Engineer: The binder covers a surface of strands, proline-rich loops and neighbouring helices on a polymerase nucleotidyl transferase domain-containing protein from Thermoproteaceae.

The target sequence is: MDVLKWREGLRRRAYELARLVASSVSGTVFLVGSYARGDFAEDSDIDVLVVGRFSEPPHKRLLDLRTPPGVEVIALTLEEAFKAVERCYPIARDVALGVVLRDDLGIAERLISTAARCVSRSQ

The starting design, a 77-residue minibinder, is: GAAELDRLFRRVVPATPELSPSQRRRAERIAYIIRMDVIGQGVENPQEAFARFLAELIGPMLGRDPEELYRQFRRLI

Folding the sequences together gives this model.
Amino acid sequence: MDVLKWREGLRRRAYELARLVASSVSGTVFLVGSYARGDFAEDSDIDVLVVGRFSEPPHKRLLDLRTPPGVEVIALTLEEAFKAVERCYPIARDVALGVVLRDDLGIAERLISTAARCVSRSQ
Amino acid sequence: GAAELDRLFRRVVPATPELSPSQRRRAERIAYIIRMDVIGQGVENPQEAFARFLAELIGPMLGRDPEELYRQFRRLI
Repeated sequence: MDVLKWREGLRRRAYELARLVASSVSGTVFLVGSYARGDFAEDSDIDVLVVGRFSEPPHKRLLDLRTPPGVEVIALTLEEAFKAVERCYPIARDVALGVVLRDDLGIAERLISTAARCVSRSQ
Repeated sequence: GAAELDRLFRRVVPATPELSPSQRRRAERIAYIIRMDVIGQGVENPQEAFARFLAELIGPMLGRDPEELYRQFRRLI
């Protein structure tokens, strides 16, 4: 099997599963983590970040969402997402290197551009 | 402050060795956001509040009782 073709198949399936999750929620949604960066392995989780309106604490958000096996979802409010990228929290790297899947809130470009300073600063 | 809560999280990770690498990454991402909320709320005992949050986060990941984990994590303060 051609390793390049096999890796492209893994990436394509990860994008398809992440887009399925994005279609099931409202807000601004990113593919993040190793599949977004391109350094994934076969057993890597597919990481999805949802930015939206939530009243629950982060660990209780989207509990009724049916996620495909291997997909991990993190849900942040608008305020939490902007604070994270402004202060360069660890998830800011995920945003800076993320792939936009949905942008109902119209904030994806601003989040990414703000987060980009966090990655370049590490040089 | 934030440093005290970070140190608590760093002690919790070895105390829960059954967490998978993916579960640890998820816990770290969520815990980092919440420790800033705990500080911003001005609660009387932020380390105890954070320990309870960590138990509520990690318990379902491991199928363990959050109250049991809270007692365990509280001792790490």

How do the two meet?

Analyst: All structures and outcomes here are computed rather than measured, with each change in binding reflecting how a structure prediction model rates that variant's interface. The binder's second helix makes most of the contacts. Its R29 forms salt bridges with target D47 and D94, while its Y32, I33 and M36 gather around target Y89. From the third helix, F53 and L57 rest against target H59. Each variant is compared with the parent sequence, meaning the best design so far.

Engineer: What happens with R29F+L57P, in the second and third helices?

Analyst: Predicted affinity falls sharply, and the binder cannot be placed reliably. Phenylalanine cannot keep the salt bridges to target D47 and D94, and proline may distort the helix beside target H59. Either mutation could be responsible.

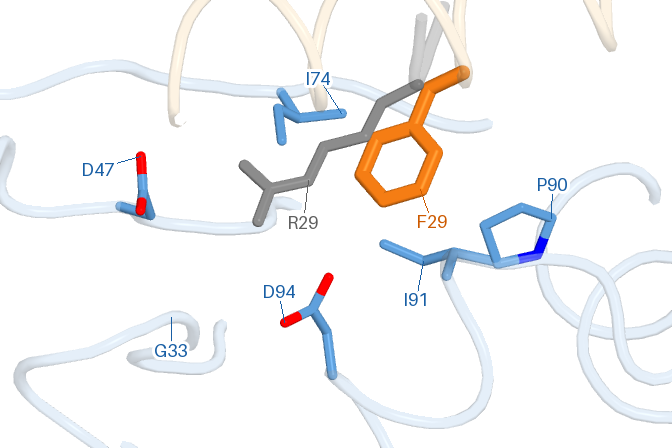
Binder R29F near target D47, I74 and D94, with the old side chain gray, the new one orange and target residues blue. In every panel, a dashed line is a polar contact in that particular model; only those that persist from model to model count as bonds in the text.

Engineer: And R26L+I33Y, both in the second helix?

Analyst: This variant ranks far worse, again with no dependable binding geometry. Leucine cannot replace the hydrogen bond from binder R26 to the backbone of target V73. Tyrosine may be too large for the space binder I33 fills among target L76, E80 and Y89, but the effects are not separated.

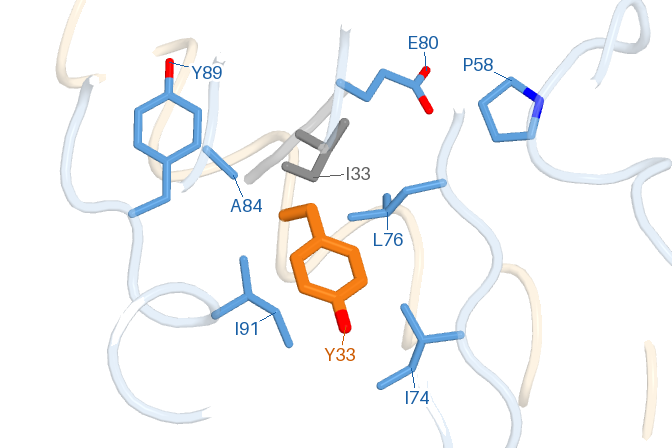
Binder I33Y among target L76, E80, A84 and Y89.

Engineer: What does R26Q do by itself?

Analyst: It is predicted to diminish binding. The shorter, neutral glutamine may fail to reach the backbone of target V73, though the modelled complex is too uncertain to show that.

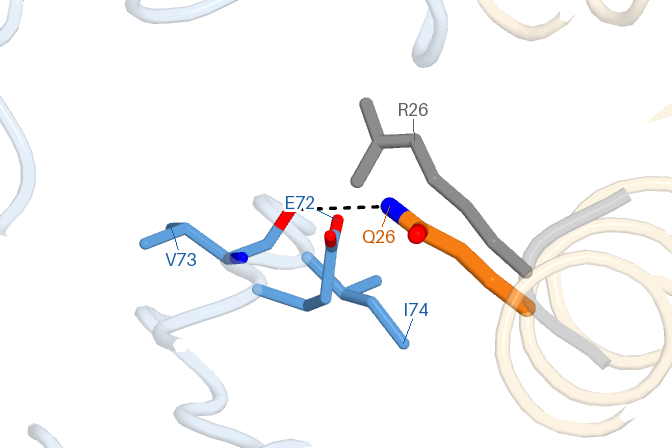
Binder R26Q beside target E72, V73 and I74.

Engineer: Further along that helix, how does M36D fare?

Analyst: Predicted affinity rises greatly, and this becomes the parent sequence. Methionine only leans on target Y89. Aspartate keeps that contact, hydrogen bonds to the tyrosine and forms a salt bridge with target K83, so a short acid seems well matched to these neighbours. Elsewhere, binder R35 gains a hydrogen bond to target Y89, binder R26 pairs with target E72, and binder I30 shifts from target P58 to I74.

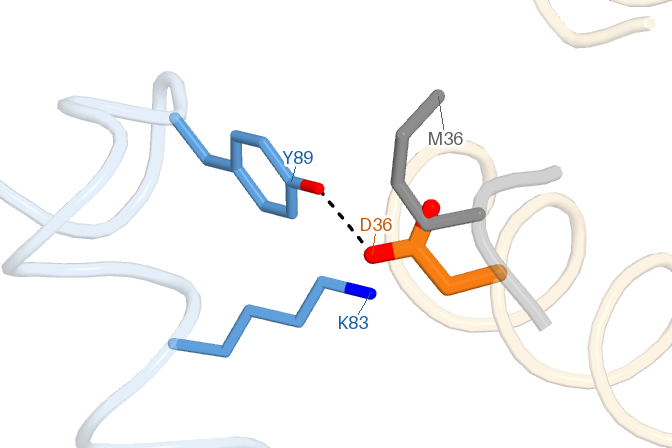
Binder M36D with target K83 and Y89.

Engineer: With D36 in place, what about Y32W+F53K, in the second and third helices?

Analyst: The modelled interface deteriorates badly. Tryptophan covers target Y89 and P90, as tyrosine does. Lysine stays against target H59 but lacks phenylalanine's contact with target P57, and binder I30 moves off target I74 toward P58 and H59. The cost could come from extra bulk at binder position 32, the missing ring at 53, or both.

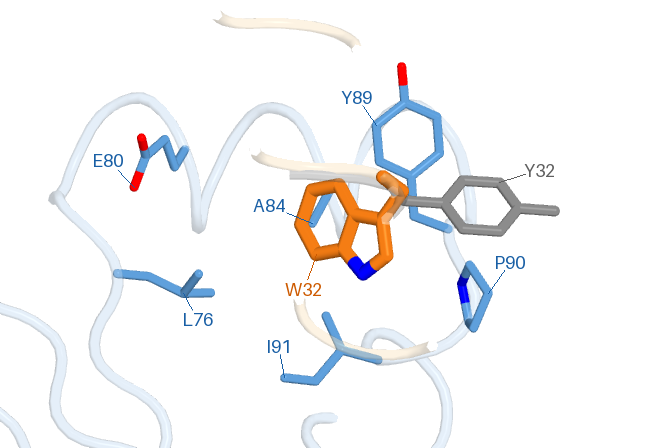
Binder Y32W near target Y89, P90 and I91.

Engineer: D36E lengthens the acid by one carbon. How does it compare?

Analyst: It ranks far worse. Glutamate still hydrogen bonds to target Y89, but its salt bridge goes to target R87, leaving only packing against K83. Binder D37 and F53 also lose touch with target P58 and P57, respectively. Reach apparently matters here as well as charge.

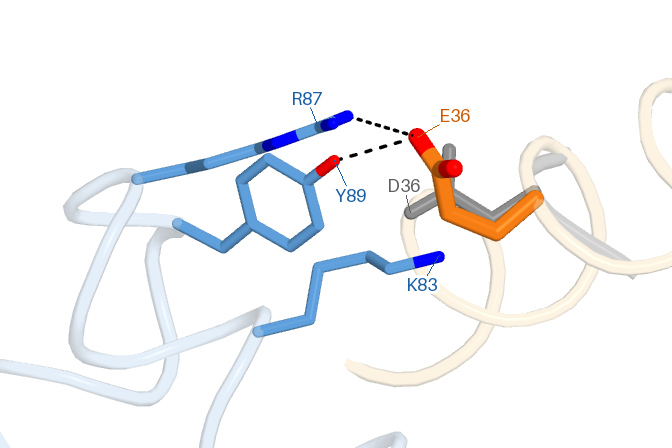
Binder D36E with target K83, R87 and Y89.

Engineer: What about exchanging one basic residue for another with R26K?

Analyst: Predicted affinity is about the same, so the parent sequence stays. Lysine reproduces the salt bridge to target E72 and the hydrogen bond to the V73 backbone, and also touches target I74. Binder R29 loses its bridge to target D47 but moves away from the like charge of target R37, changes that may offset each other.

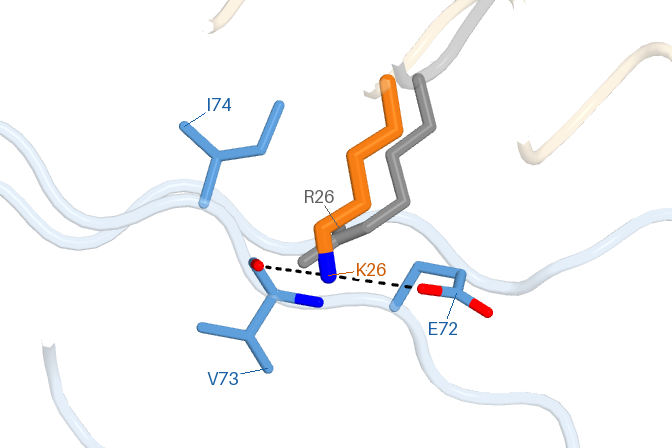
Binder R26K next to target E72, V73 and I74.

Engineer: How does R26Q+D37W, at separate sites on the second helix, turn out?

Analyst: It is predicted to boost binding, and both mutations join D36 in the parent sequence. Binder D37 touches target P58 but lies near the like-charged target E80. Tryptophan removes that repulsion and spreads over target S55, E56, P57 and P58, where the prolines offer a good surface for an aromatic ring. Binder Q26 trades arginine's polar bonds to target E72 and V73 for contact with I74. Since R26Q alone ranks worse, D37W probably supplies the gain, although that earlier comparison uses a different parent sequence.

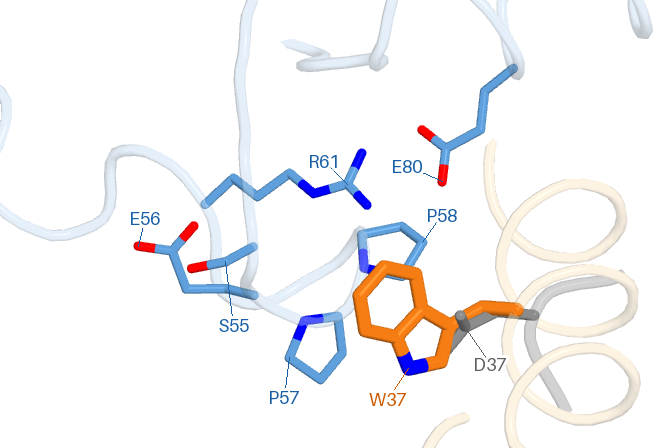
Binder D37W by target S55, E56, P57, P58 and E80.

Engineer: On this background, what does D36V do?

Analyst: Predicted affinity decreases steeply. Valine still touches target Y89, but it can neither hydrogen bond to it nor pair with target K83. The bond from binder R35 to target Y89 goes too, suggesting that packing alone cannot replace this polar network.

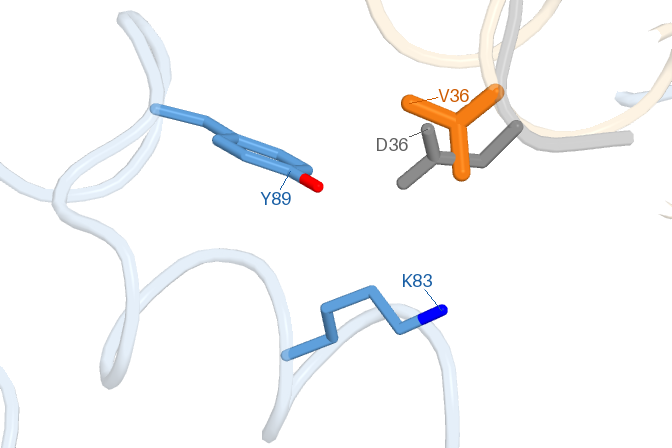
Binder D36V beside target K83 and Y89.

Engineer: And I34N+W37R, about a helical turn apart?

Analyst: The pair ranks far worse. Asparagine keeps isoleucine's contact with target P58 but not with H59. Arginine covers only P57 and P58 of the target loop and brings a positive charge near target R61. Reduced nonpolar contact and repulsion are both plausible causes, and neither mutation is isolated.

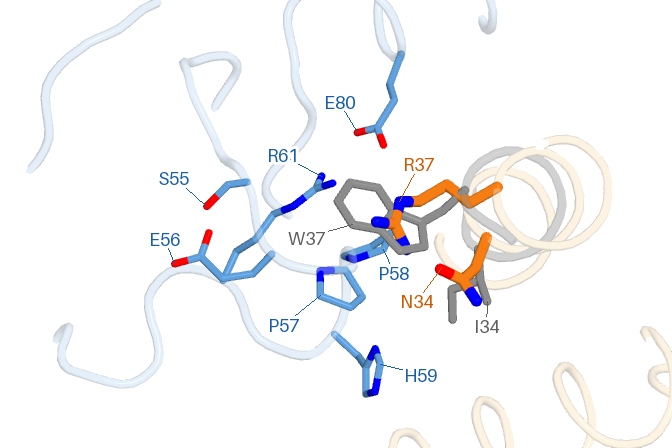
Binder I34N+W37R near target P57, P58, H59 and R61.

Engineer: What is the result of I30W, in the middle of the second helix?

Analyst: The modelled interface deteriorates. Isoleucine only grazes target P58 and I74, whereas tryptophan presses against both and against H59. However, binder Q26 loses target I74 and binder L57 loses target H59, so the large ring may be displacing its neighbours.

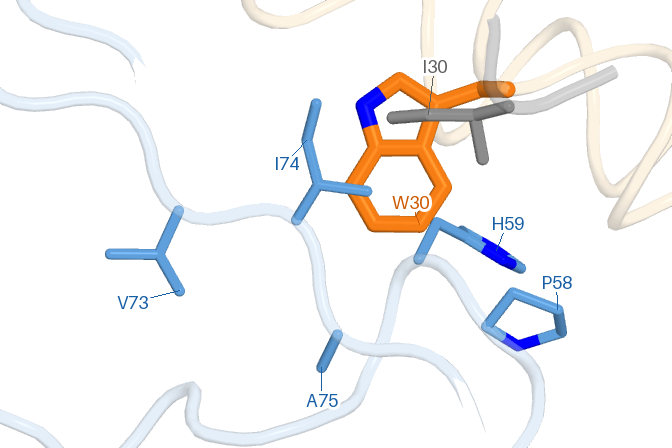
Binder I30W among target P58, H59 and I74.

Engineer: How about E28S+F53M, in the second and third helices?

Analyst: The ranking hardly moves, and neither mutation is kept. Serine sits against target P90, which glutamate only brushes. Methionine holds target H59 but gives up P57. A flexible hydrophobic residue may suffice at binder position 53, unless the serine is masking a loss.

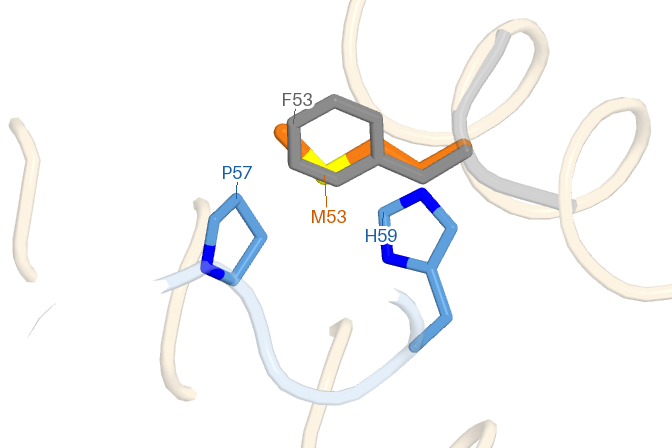
Binder F53M with target P57 and H59.

Engineer: What does R29W do?

Analyst: Predicted affinity holds roughly steady, so R29 stays. Arginine bridges to target D47 and D94 but sits near the positive target R37. Tryptophan instead lies against target V32, D47, I74, P90, I91 and D94, while binder Q26 leaves target I74 to hydrogen bond with D45 and D47. These contacts seem to make up for the lost salt bridges.

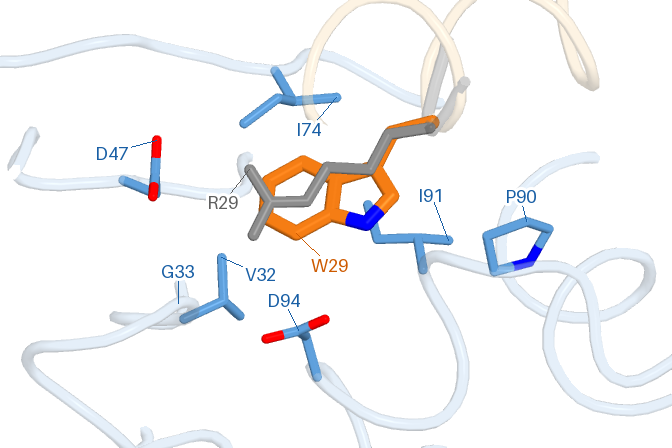
Binder R29W amid target V32, D47, I74, P90, I91 and D94.

Engineer: Returning to position 36, how does D36L rank?

Analyst: It ranks worse. Leucine rests on target E80 and K83, without aspartate's salt bridge or its contacts with target Y89. Binder R35 also loses its hydrogen bond to that tyrosine. As with valine, the missing polar bonds are the likely cost.

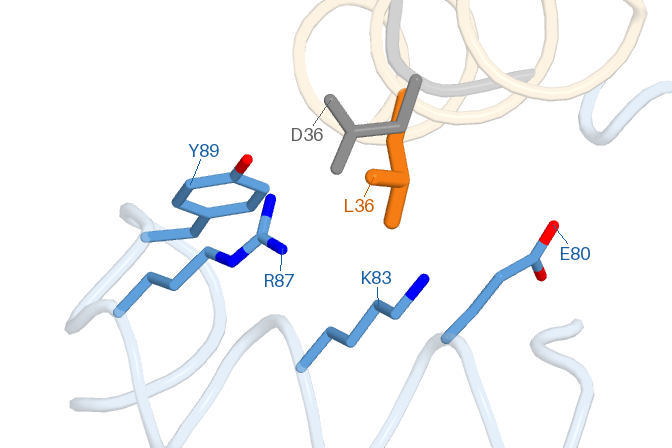
Binder D36L near target E80, K83, R87 and Y89.

Engineer: And L57H, in the third helix?

Analyst: The modelled interface is about as good as before, and the parent sequence stands. Histidine meets target H59 as leucine does, with small contact shifts along the second helix. This position appears to tolerate a more polar side chain.

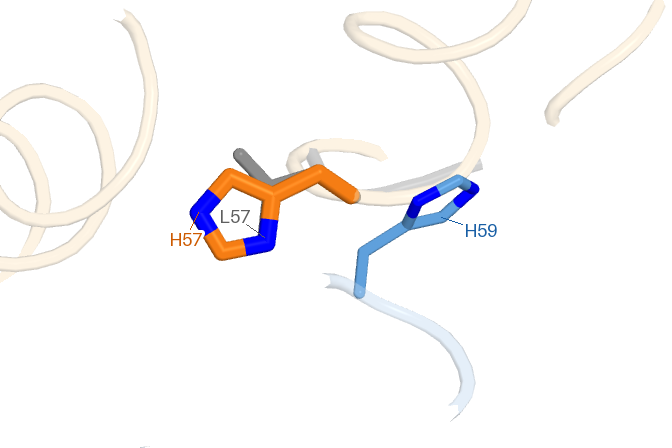
Binder L57H beside target H59.

Engineer: What about R29Y+E56Y, which puts a tyrosine on each of those helices?

Analyst: Predicted affinity falls a long way. Binder Y29 hydrogen bonds to target D94 and lies against I74, P90 and I91, but arginine's salt bridges are gone. Binder E56 has a hydrogen bond to target H59 and a salt bridge to K60, whereas Y56 scarcely reaches H59. The tolerance for R29W casts suspicion on E56Y, but tyrosine need not behave like tryptophan, so the cause remains open.

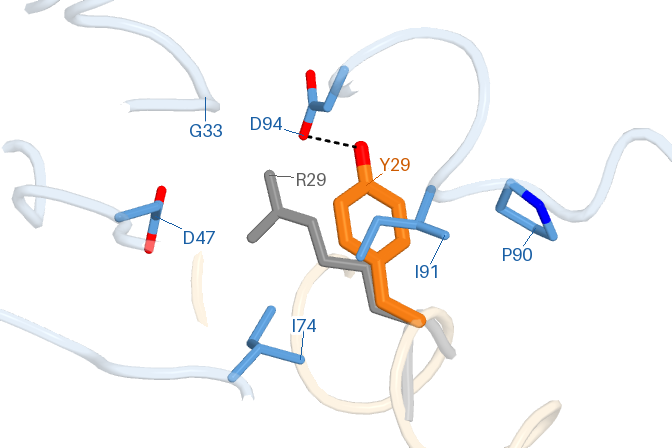
Binder R29Y near target D47, I74, P90, I91 and D94.

Engineer: Which design ranks best overall?

Analyst: The one carrying R26Q+M36D+D37W, which ranks far better than the start and has a confidently predicted interface.

Its sequence is: GAAELDRLFRRVVPATPELSPSQRRQAERIAYIIRDWVIGQGVENPQEAFARFLAELIGPMLGRDPEELYRQFRRLI

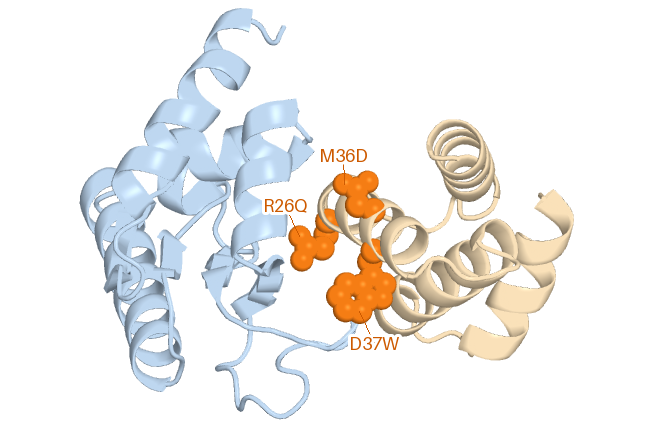
The whole final complex, with the target pale blue, the binder pale orange and the side chains of R26Q+M36D+D37W as orange spheres.

Engineer: So what does this target want from a binder?

Analyst: The predictions most clearly favor aspartate at binder position 36, bonding to target K83 and Y89. Methionine, valine, leucine and even glutamate all rank below it. At binder position 37 they favor a broad aromatic ring on the target loop from S55 to P58, though that evidence comes from paired mutations. Either charge there meets a like charge, target E80 or R61.

Around those positions, the favored design keeps binder Y32 and I33 against target Y89, and hydrophobic I34 and F53 on the target loop around H59. Acidic binder E56 pairs with target K60. Binder position 29 accepts either arginine, for salt bridges to target D47 and D94, or tryptophan, for broad packing. There is some latitude at binder position 57, where histidine matches leucine, and at 26, where lysine matches arginine and the retained glutamine shows no benefit of its own.

The predictions argue against tryptophan's bulk at binder position 30. Less certainly, because these mutations come in pairs, they also discourage larger residues at 32 and 33, polar or charged ones at 34 and 53, loss of the acid at 56, and proline in the third helix.